Side-chain edits in a minibinder against a DUF4265 domain-containing protein

The target was a DUF4265 domain-containing protein from Enhygromyxa salina.

Target sequence: MSPSVKIVFELKPDEDGFPPVGSESINGSPERDGSFILDNTPFFVTDVALGDRVAAHEIAGTEGQFAFSHVIEPSQVKSISIIFLVDELKEQIFQYLRGQGCYCEYGDFGALEMLAVSIPDTCDYGPLRSYLMDHEQNNILSFAELAV

Starting minibinder sequence: NLNRVLTRKEAYERFKRAQKIKVLRKQIEAGKPQPSEDLPEEVVDEAVKRYKERGKPKDNLEFLRLVEEAENQ

The two are predicted to dock like this:
Amino acid sequence: MSPSVKIVFELKPDEDGFPPVGSESINGSPERDGSFILDNTPFFVTDVALGDRVAAHEIAGTEGQFAFSHVIEPSQVKSISIIFLVDELKEQIFQYLRGQGCYCEYGDFGALEMLAVSIPDTCDYGPLRSYLMDHEQNNILSFAELAV
Amino acid sequence: NLNRVLTRKEAYERFKRAQKIKVLRKQIEAGKPQPSEDLPEEVVDEAVKRYKERGKPKDNLEFLRLVEEAENQ
């Protein structure tokens, strides 16, 4: 079993400093043909998802870091980014999404608390989207569709 | 009223505003409310008025709703 590598995605923070990082590293599992399978959920990068097959090139002078090139084969998993506006319901929302079959990762970027959500193609996104929009409308969270 | 999914930047802007509202809550409790770029003086004054009329909100969610009401006056 080949060790995981880091697939590095460049980000372009705006004048307000968002995203709050200049790059995002996502774990990649090497494949025999030289491609990689993304192994975790993005918080900021758009148009990629857990399980995507991607092309990437090793970054000179590093070991195990690869610069993202492009998606070779999409996984059909959706990527959603959640920003919590209040703390009161974070655990409840996390457990609800897990209960619906989503894979979720917490991210802490200073005061910015996020949940990165992978929604497998076996999960009905319609009701999940309505759930998220309801909580957004009620000022509990904001969310964005990174890859849908 | 949000009937569409936000972009990543829009979601972050809502977060920044919510943080300023939480700071305003603490300022009101300390007797020192101040306007900011996202919370102009007229919104702050109305929020303070509603805070005094209704009593202390029980949590940040109730306060965020109070500020939304003040903004829509």
């Amino acid at each position: 079993m080949s060790p995981s590598v880091k697939i590095v995605f460049e980000l372009k923070p705006d004048e307000d400093g968002f995203p709050p990082v200049g790059s995002e590293s996502i774990n990649g599992s090497p494949e025999r043909d030289g491609s990689f399978i993304l192994d975790n959920t993005p918080f900021f990068v758009t148009d990629v998802a857990l399980g995507d097959r991607v092309a990437a090139h090793e970054i000179a002078g590093t070991e195990g870091q690869f610069a993202f090139s492009h998606v070779i084969e999409p996984s059909q998993v959706k990527s959603i980014s959640i920003i919590f506006l209040v703390d009161e319901l974070k655990e409840q929302i996390f457990q609800y999404l897990r209960g619906q079959g989503c894979y979720c990762e917490y991210g802490d970027f200073g005061a910015l608390e996020m949940l990165a959500v992978s929604i497998p193609d076996t999960c009905d996104y319609g009701p999940l989207r309505s759930y998220l929009m309801d909580h957004e409308q009620n000022n509990i969270l904001s969310f964005a569709e990174l890859a849908v | 009223n949000l009937n569409r999914v936000l972009t990543r930047k829009e979601a972050y802007e809502r977060f920044k505003r919510a943080q300023k509202i939480k700071v305003l809550r603490k300022q009101i409790e300390a007797g020192k409310p101040q306007p900011s770029e996202d919370l102009p003086e007229e919104v702050v004054d109305e929020a303070v008025k509603r805070y005094k009329e209704r009593g202390k909100p029980k949590d940040n969610l109730e306060f965020l709703r109070l500020v939304e009401e003040a903004e829509n006056q």

All complexes were modeled, and the binding outcomes drawn from them were predictions, not measurements.

The first mutant put aspartate in place of the binder's Asn1 and glutamate in place of its Arg14, giving a predicted loss against the starting design. Asn1 had only grazed target Gln137, whereas Arg14, in helix 1, had hydrogen-bonded to target Asn139, Ser142 and the backbone of Glu136. The mutant could not be placed reliably on the target, but glutamate's inability to donate such bonds offered a plausible cause.

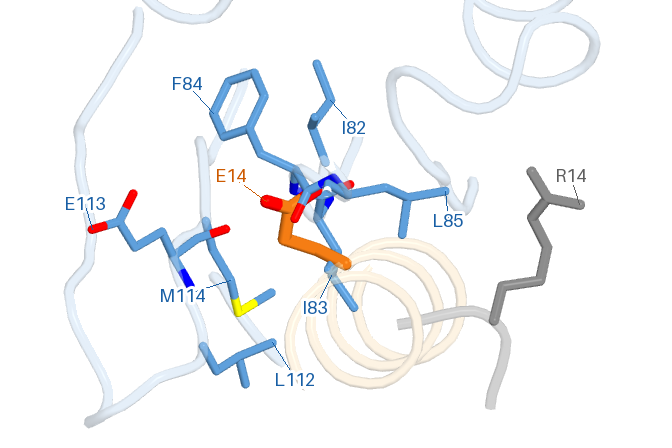
Glutamate (orange) in place of Arg14 (gray), overlaid on the earlier pose, with target residues (blue) including Ile83, Leu85 and Leu112. These views use one predicted model apiece and draw its polar contacts as dashes; the description keeps to bonds found in a majority of the models.

With leucine in place of Tyr12 and asparagine in place of Glu68, the predicted effect was negative. Tyr12, in helix 1, had rested against target Phe18 and Leu112, and Glu68, in helix 3, had hydrogen-bonded to target Asn139. The shorter replacements may have fallen short of these partners, although their positions were uncertain.

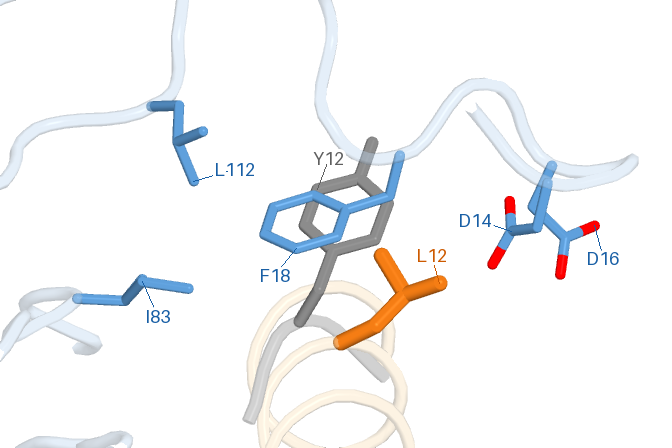
Leucine in place of Tyr12, with target Phe18, Ile83 and Leu112.

Phenylalanine in place of Tyr12, with valine in place of Arg14, produced a predicted loss. No dependable binding geometry emerged. Phenylalanine kept the ring that had met target Phe18 and Leu112, while valine lacked arginine's reach and hydrogen-bonding group, making it the likelier, though unproven, cause.

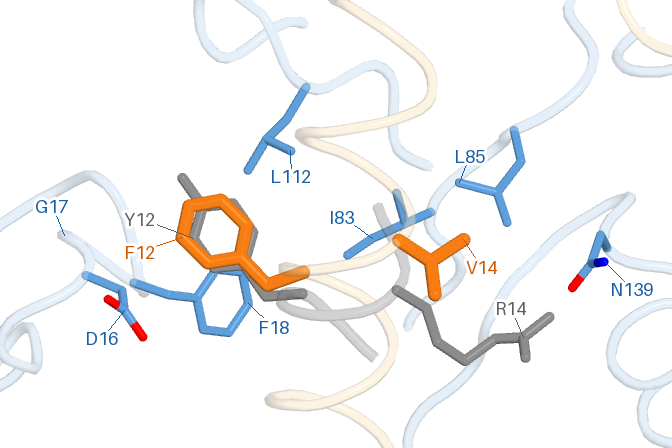
Phenylalanine in place of Tyr12 and valine in place of Arg14, with target Phe18, Leu85, Leu112 and Asn139.

Glycine in place of Val5 and glutamate in place of Arg65 left predicted binding essentially unchanged, and the starting design remained the incumbent. Val5, in a loop, had lain against target Arg129, Phe143, Ala144 and Glu145, while Arg65, in helix 3, had brushed target Asn138. These contacts did not explain why removing the valine side chain cost so little, and the mutant's placement was unresolved.

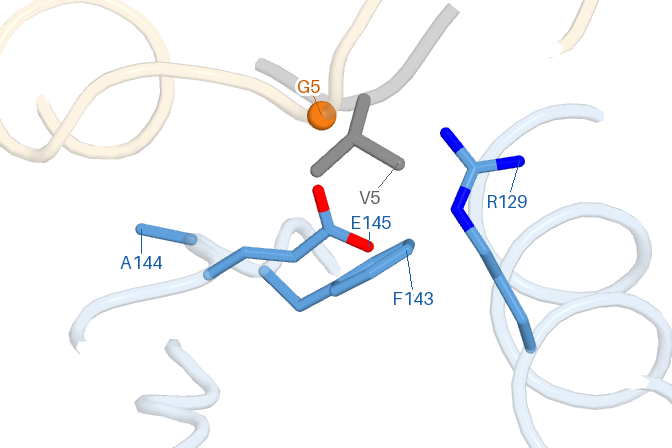
Glycine in place of Val5, with target Arg129, Phe143, Ala144 and Glu145.

Tyrosine in place of Arg8 and tryptophan in place of Arg14 had a negative predicted effect. Arg8, in helix 1, had contacted target Phe18 and Leu146 and hydrogen-bonded to the backbone of target Phe44. Rigid aromatic rings may have fitted poorly where flexible arginines had been, but the model was too uncertain to show this.

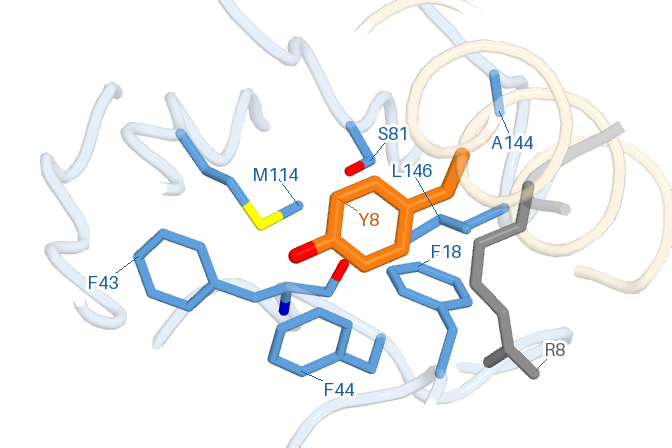
Tyrosine in place of Arg8, overlaid on the earlier pose, with target Phe18, Phe43, Phe44 and Leu146.

The next mutant carried glutamine in place of Val5 and tryptophan in place of Arg14, and showed a predicted loss. Its orientation on the target was unclear. Glutamine made a small nonpolar contact residue larger and polar, and tryptophan probably could not reproduce arginine's bonds to target Glu136, Asn139 and Ser142.

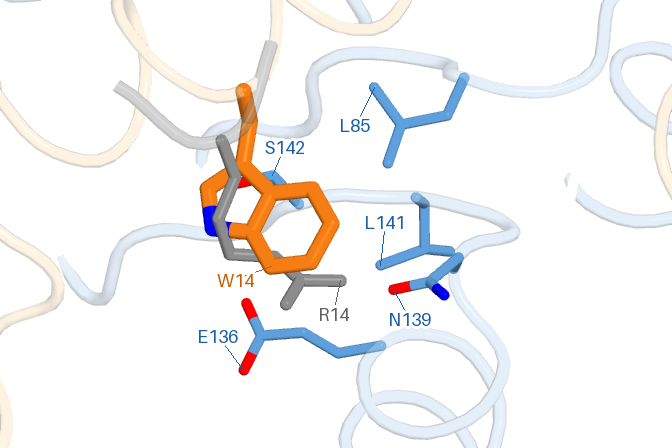
Tryptophan in place of Arg14, with target Leu85, Glu136, Asn139 and Ser142.

For leucine in place of Arg4 and arginine in place of Asp59, the predicted effect was negative. Both positions lay in binder loops, where Arg4 had skimmed target Met133 and Glu136, and Asp59 had sat against the like-charged target Glu88. Reversing the charge at position 59 might have been expected to help, so the old contacts did not explain the result, and no trustworthy new ones were available.

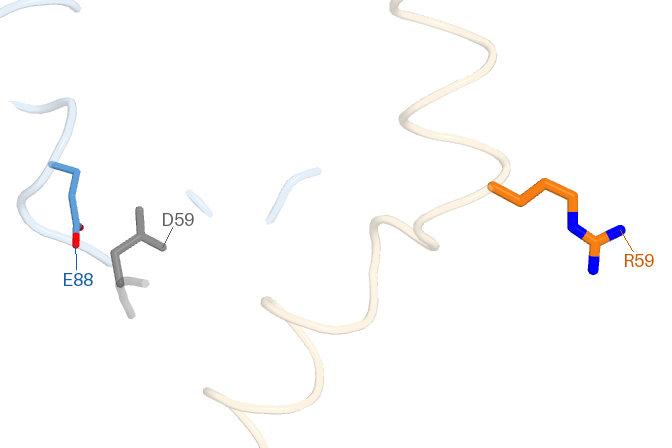
Arginine in place of Asp59, overlaid on the earlier pose, with target Glu88.

Glycine in place of Asp59 and isoleucine in place of Leu64 gave a predicted gain, and this mutant became the incumbent. Gly59 made only faint contact with target Glu88, and position 64, in helix 3, moved from target Val86 to Asn139. The backbone of binder Ala11 gained a hydrogen bond to target Ser142, while binder Arg14 and Glu68 lost theirs to target Ser142 and Asn139, respectively. Relief of charge repulsion may have contributed, but neither edit was tested alone.

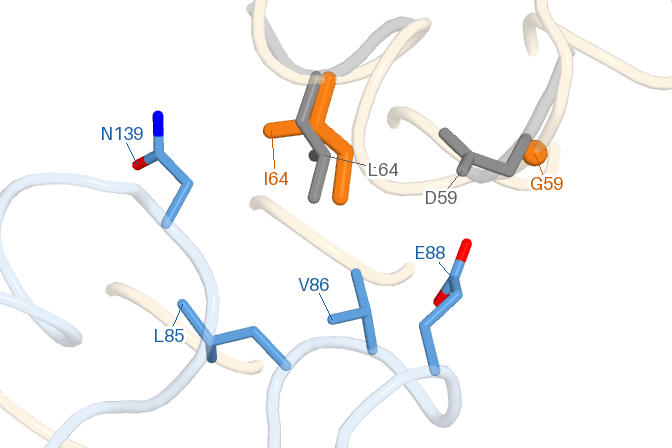
Isoleucine in place of Leu64 and glycine in place of Asp59, with target Val86, Glu88 and Asn139.

Isoleucine in place of Tyr12 and arginine in place of Leu61 brought a large predicted loss against the new incumbent. Leu61, in helix 3, had nestled against target Val86, Asn139 and Ile140, with its backbone bonded to target Glu88. The mutant had no reliable placement. Either a long, charged side chain on this partly nonpolar patch or the removal of the ring beside target Phe18 could have been responsible.

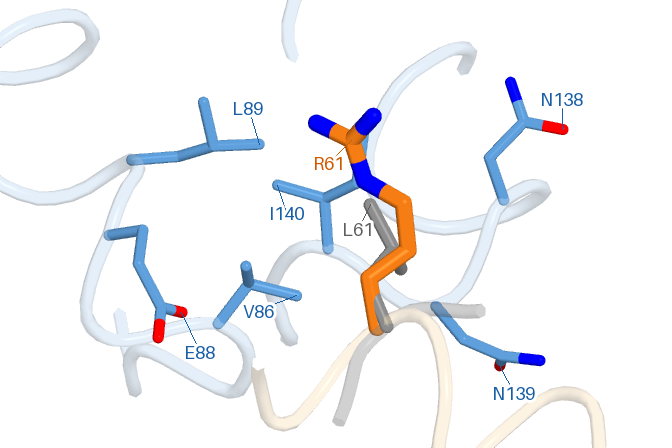
Arginine in place of Leu61, with target Val86, Glu88, Asn139 and Ile140.

With tyrosine in place of Phe15 and arginine in place of Lys22, both in helix 1, the predicted effect was strongly negative. Phe15 had occupied a hydrophobic patch formed by target Ile83, Ala111 and Leu112, and Lys22 had hydrogen-bonded to the backbone of target Leu85. Burying a hydroxyl or enlarging the charged group may have been costly, although the new geometry remained undetermined.

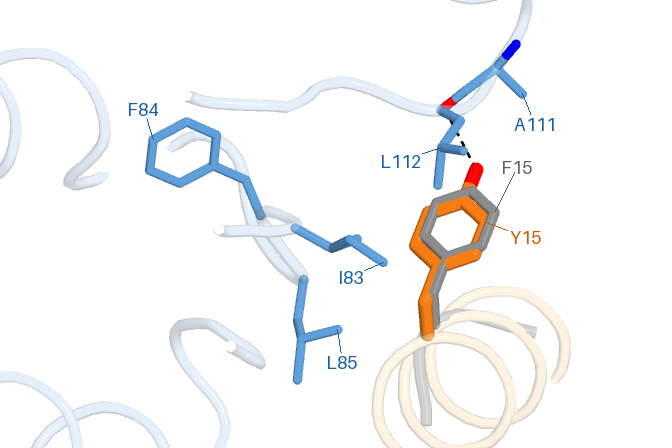
Tyrosine in place of Phe15, with target Ile83, Leu85, Ala111 and Leu112.

Asparagine in place of Lys16, combined with leucine in place of Arg65, led to a large predicted loss. Lys16, in helix 1, had formed a salt bridge with target Asp16, whereas Arg65 had scarcely reached target Asn138. Removal of the charge pair seemed the more probable explanation, but the modeled complex was too doubtful to confirm it.

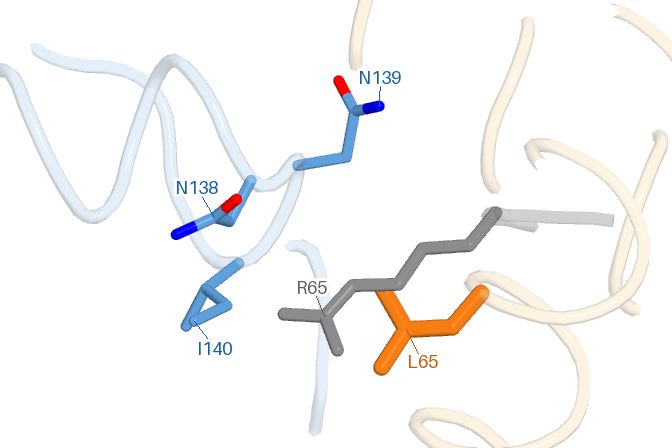
Leucine in place of Arg65, with target Asn138, Asn139 and Ile140.

Leucine in place of Arg14, made as a single edit, caused a large predicted loss. In the incumbent, Arg14 had lain along target Glu136 and Ser142 and hydrogen-bonded to target Asn139 and the Glu136 backbone. With leucine, no convincing complex was obtained. This isolated the importance of the arginine and suggested that nonpolar bulk could not replace its long, hydrogen-bonding side chain.

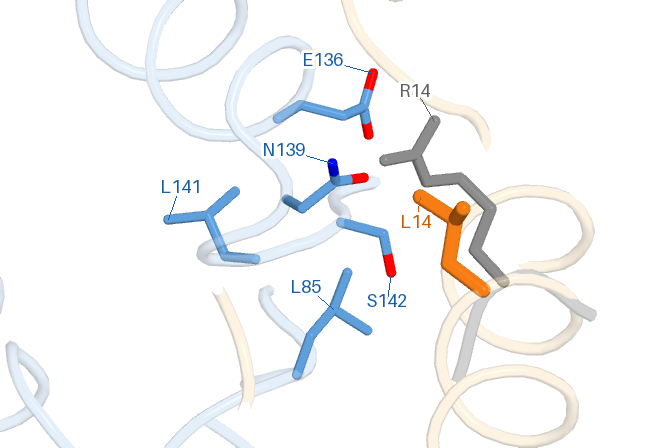
Leucine in place of Arg14, overlaid on the earlier pose, with target Glu136, Asn139 and Ser142.

Leucine in place of Arg8, also a single edit, produced a large predicted gain and was carried forward. Arginine had touched target Phe18 and bonded to the Phe44 backbone; leucine gave up that bond and settled among target Phe18, Phe44, Ile83 and Ala144. This hydrophobic pocket probably suited a side chain that could be buried without stripping water from a charge. Binder Arg14 also gained contact with target Leu85 and a salt bridge to target Glu136, while binder Ala11 lost its backbone bond to target Ser142.

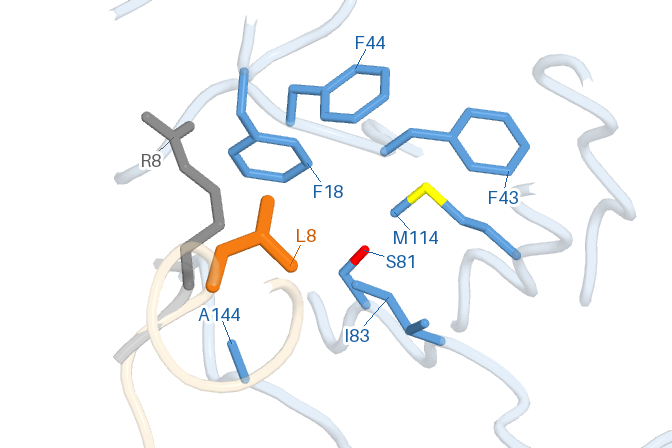
Leucine in place of Arg8, with target Phe18, Phe44, Ile83 and Ala144.

For tyrosine in place of Ala11, in helix 1, the predicted effect was strongly negative. Alanine had contacted only target Ser142, whereas tyrosine also reached target Phe18, Ser81, Ile83, Phe143 and Ala144 and hydrogen-bonded to Ser81. However, binder Leu8 lost contact with target Phe44 and Ile83, and binder Arg14 lost its bond to the target's Glu136 backbone. The large ring appeared to win its contacts by displacing more valuable ones.

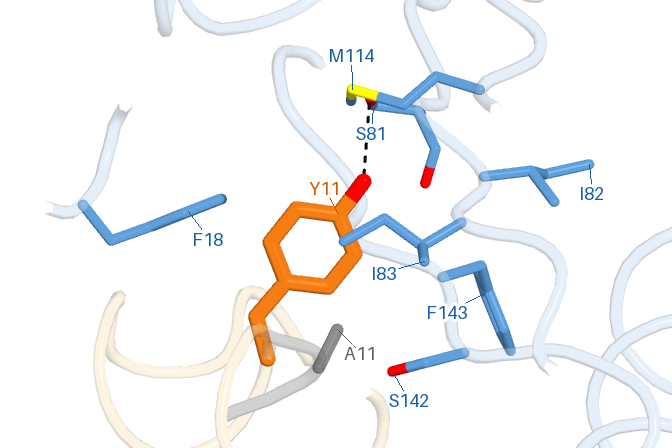
Tyrosine in place of Ala11, with target Phe18, Ser81, Ile83 and Ser142.

Valine in place of Leu8 and arginine in place of Lys9 resulted in a predicted loss. Arg9, in helix 1, preserved lysine's salt bridges to target Asp14 and Asp16, though not its contact with target Phe18. Val8 retained only Phe18 from the target pocket, and binder Arg14 drew away from target Leu85. Valine was probably too short to fill the site, although the edits were not separated.

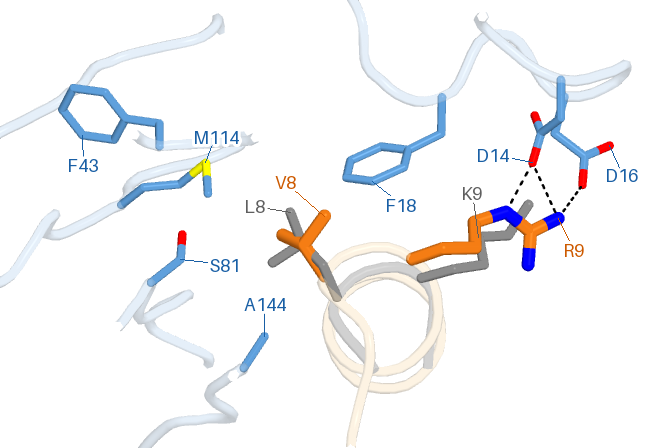
Valine in place of Leu8 and arginine in place of Lys9, with target Asp14, Asp16, Phe18 and Ala144.

With tryptophan in place of Gln19 and serine in place of Leu61, the predicted effect was positive, and both edits entered the incumbent. Position 19, in helix 1, only grazed target Ala111 before and after. Ser61 lost leucine's contact with target Ile140 but stayed against Val86 and Asn139, and added a side-chain hydrogen bond to target Glu88 alongside the existing backbone bond. Binder Asn60 gained contact with target Val86, and binder Arg14 and Arg65 gained hydrogen bonds to target Ser142 and the Gln137 backbone, respectively. A small polar residue may have let helix 3 seat better, but a contribution from tryptophan could not be excluded.

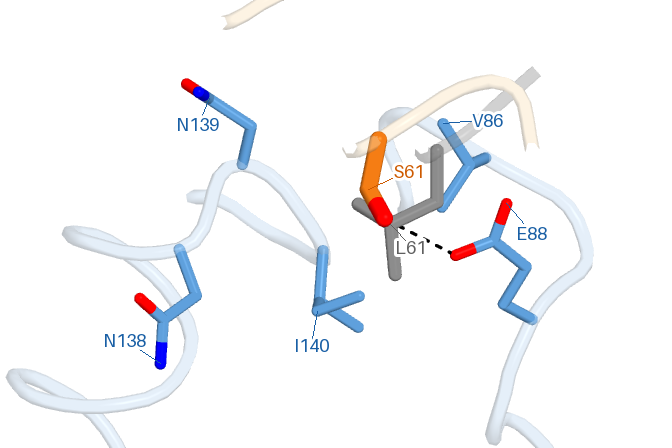
Serine in place of Leu61, with target Val86, Glu88, Asn139 and Ile140.

Threonine in place of Leu8 and glutamate in place of Lys9 gave a large predicted loss. Thr8 left the hydrophobic pocket and merely brushed target Glu145, while Glu9 held no stable contact, plausibly being repelled by target Asp14 and Asp16. The binder shifted, bringing its Phe15 against target Phe18, Ser81 and Ile82 and pulling its Val5 off target Phe143, Ala144 and Glu145.

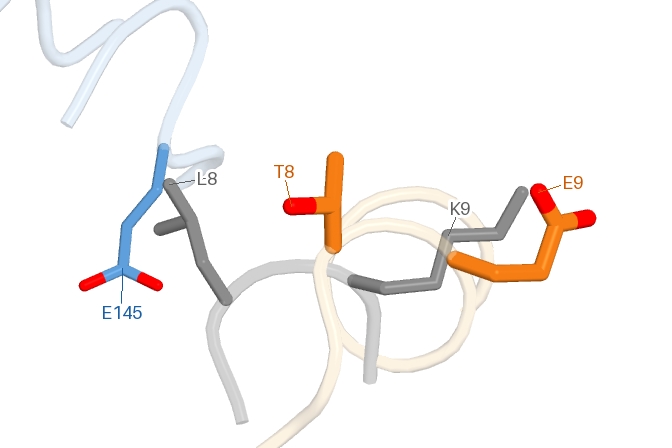
Threonine in place of Leu8 and glutamate in place of Lys9, with the old binder overlaid on the new pose and target Glu145 drawn.

The best design overall differed from the start by carrying Leu8, Trp19, Gly59, Ser61 and Ile64. It showed a large predicted gain over the start, and its interface was modeled with confidence.

Final sequence: NLNRVLTLKEAYERFKRAWKIKVLRKQIEAGKPQPSEDLPEEVVDEAVKRYKERGKPKGNSEFIRLVEEAENQ

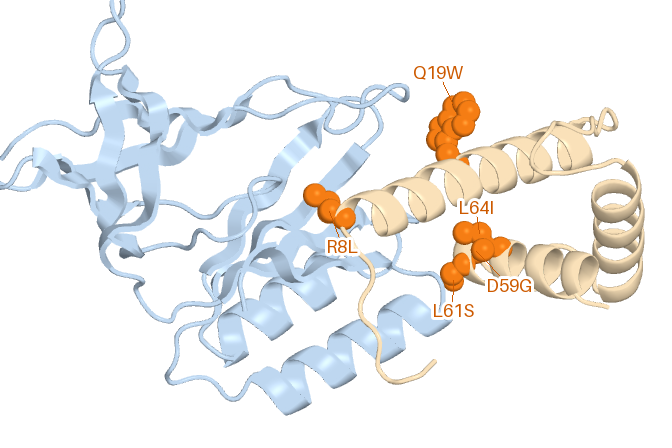
The whole final complex, with the target in pale blue, the binder in pale orange and the side chains that differ from the start as orange spheres.

Taken together, the predictions favored an interface carried mainly by the binder's helix 1. Single edits supported leucine at position 8 for the target's hydrophobic pocket around Phe18 and Phe44, a small residue at 11 to leave room for its neighbors, and arginine at 14 to hydrogen-bond with target Glu136, Asn139 and Ser142. Paired edits pointed less firmly to an aromatic ring at 12 and phenylalanine at 15 near target Leu112, and to positive charges at 9 and 16 facing the target loop bearing Asp14 and Asp16. In and beside helix 3, the favored combination was glycine at 59 and serine at 61 near target Glu88, with isoleucine at 64 against target Asn139. The predictions disfavored replacing Arg14, crowding position 11, putting a charged or shorter side chain at 8, and removing the positive charges opposite the target's acidic loop.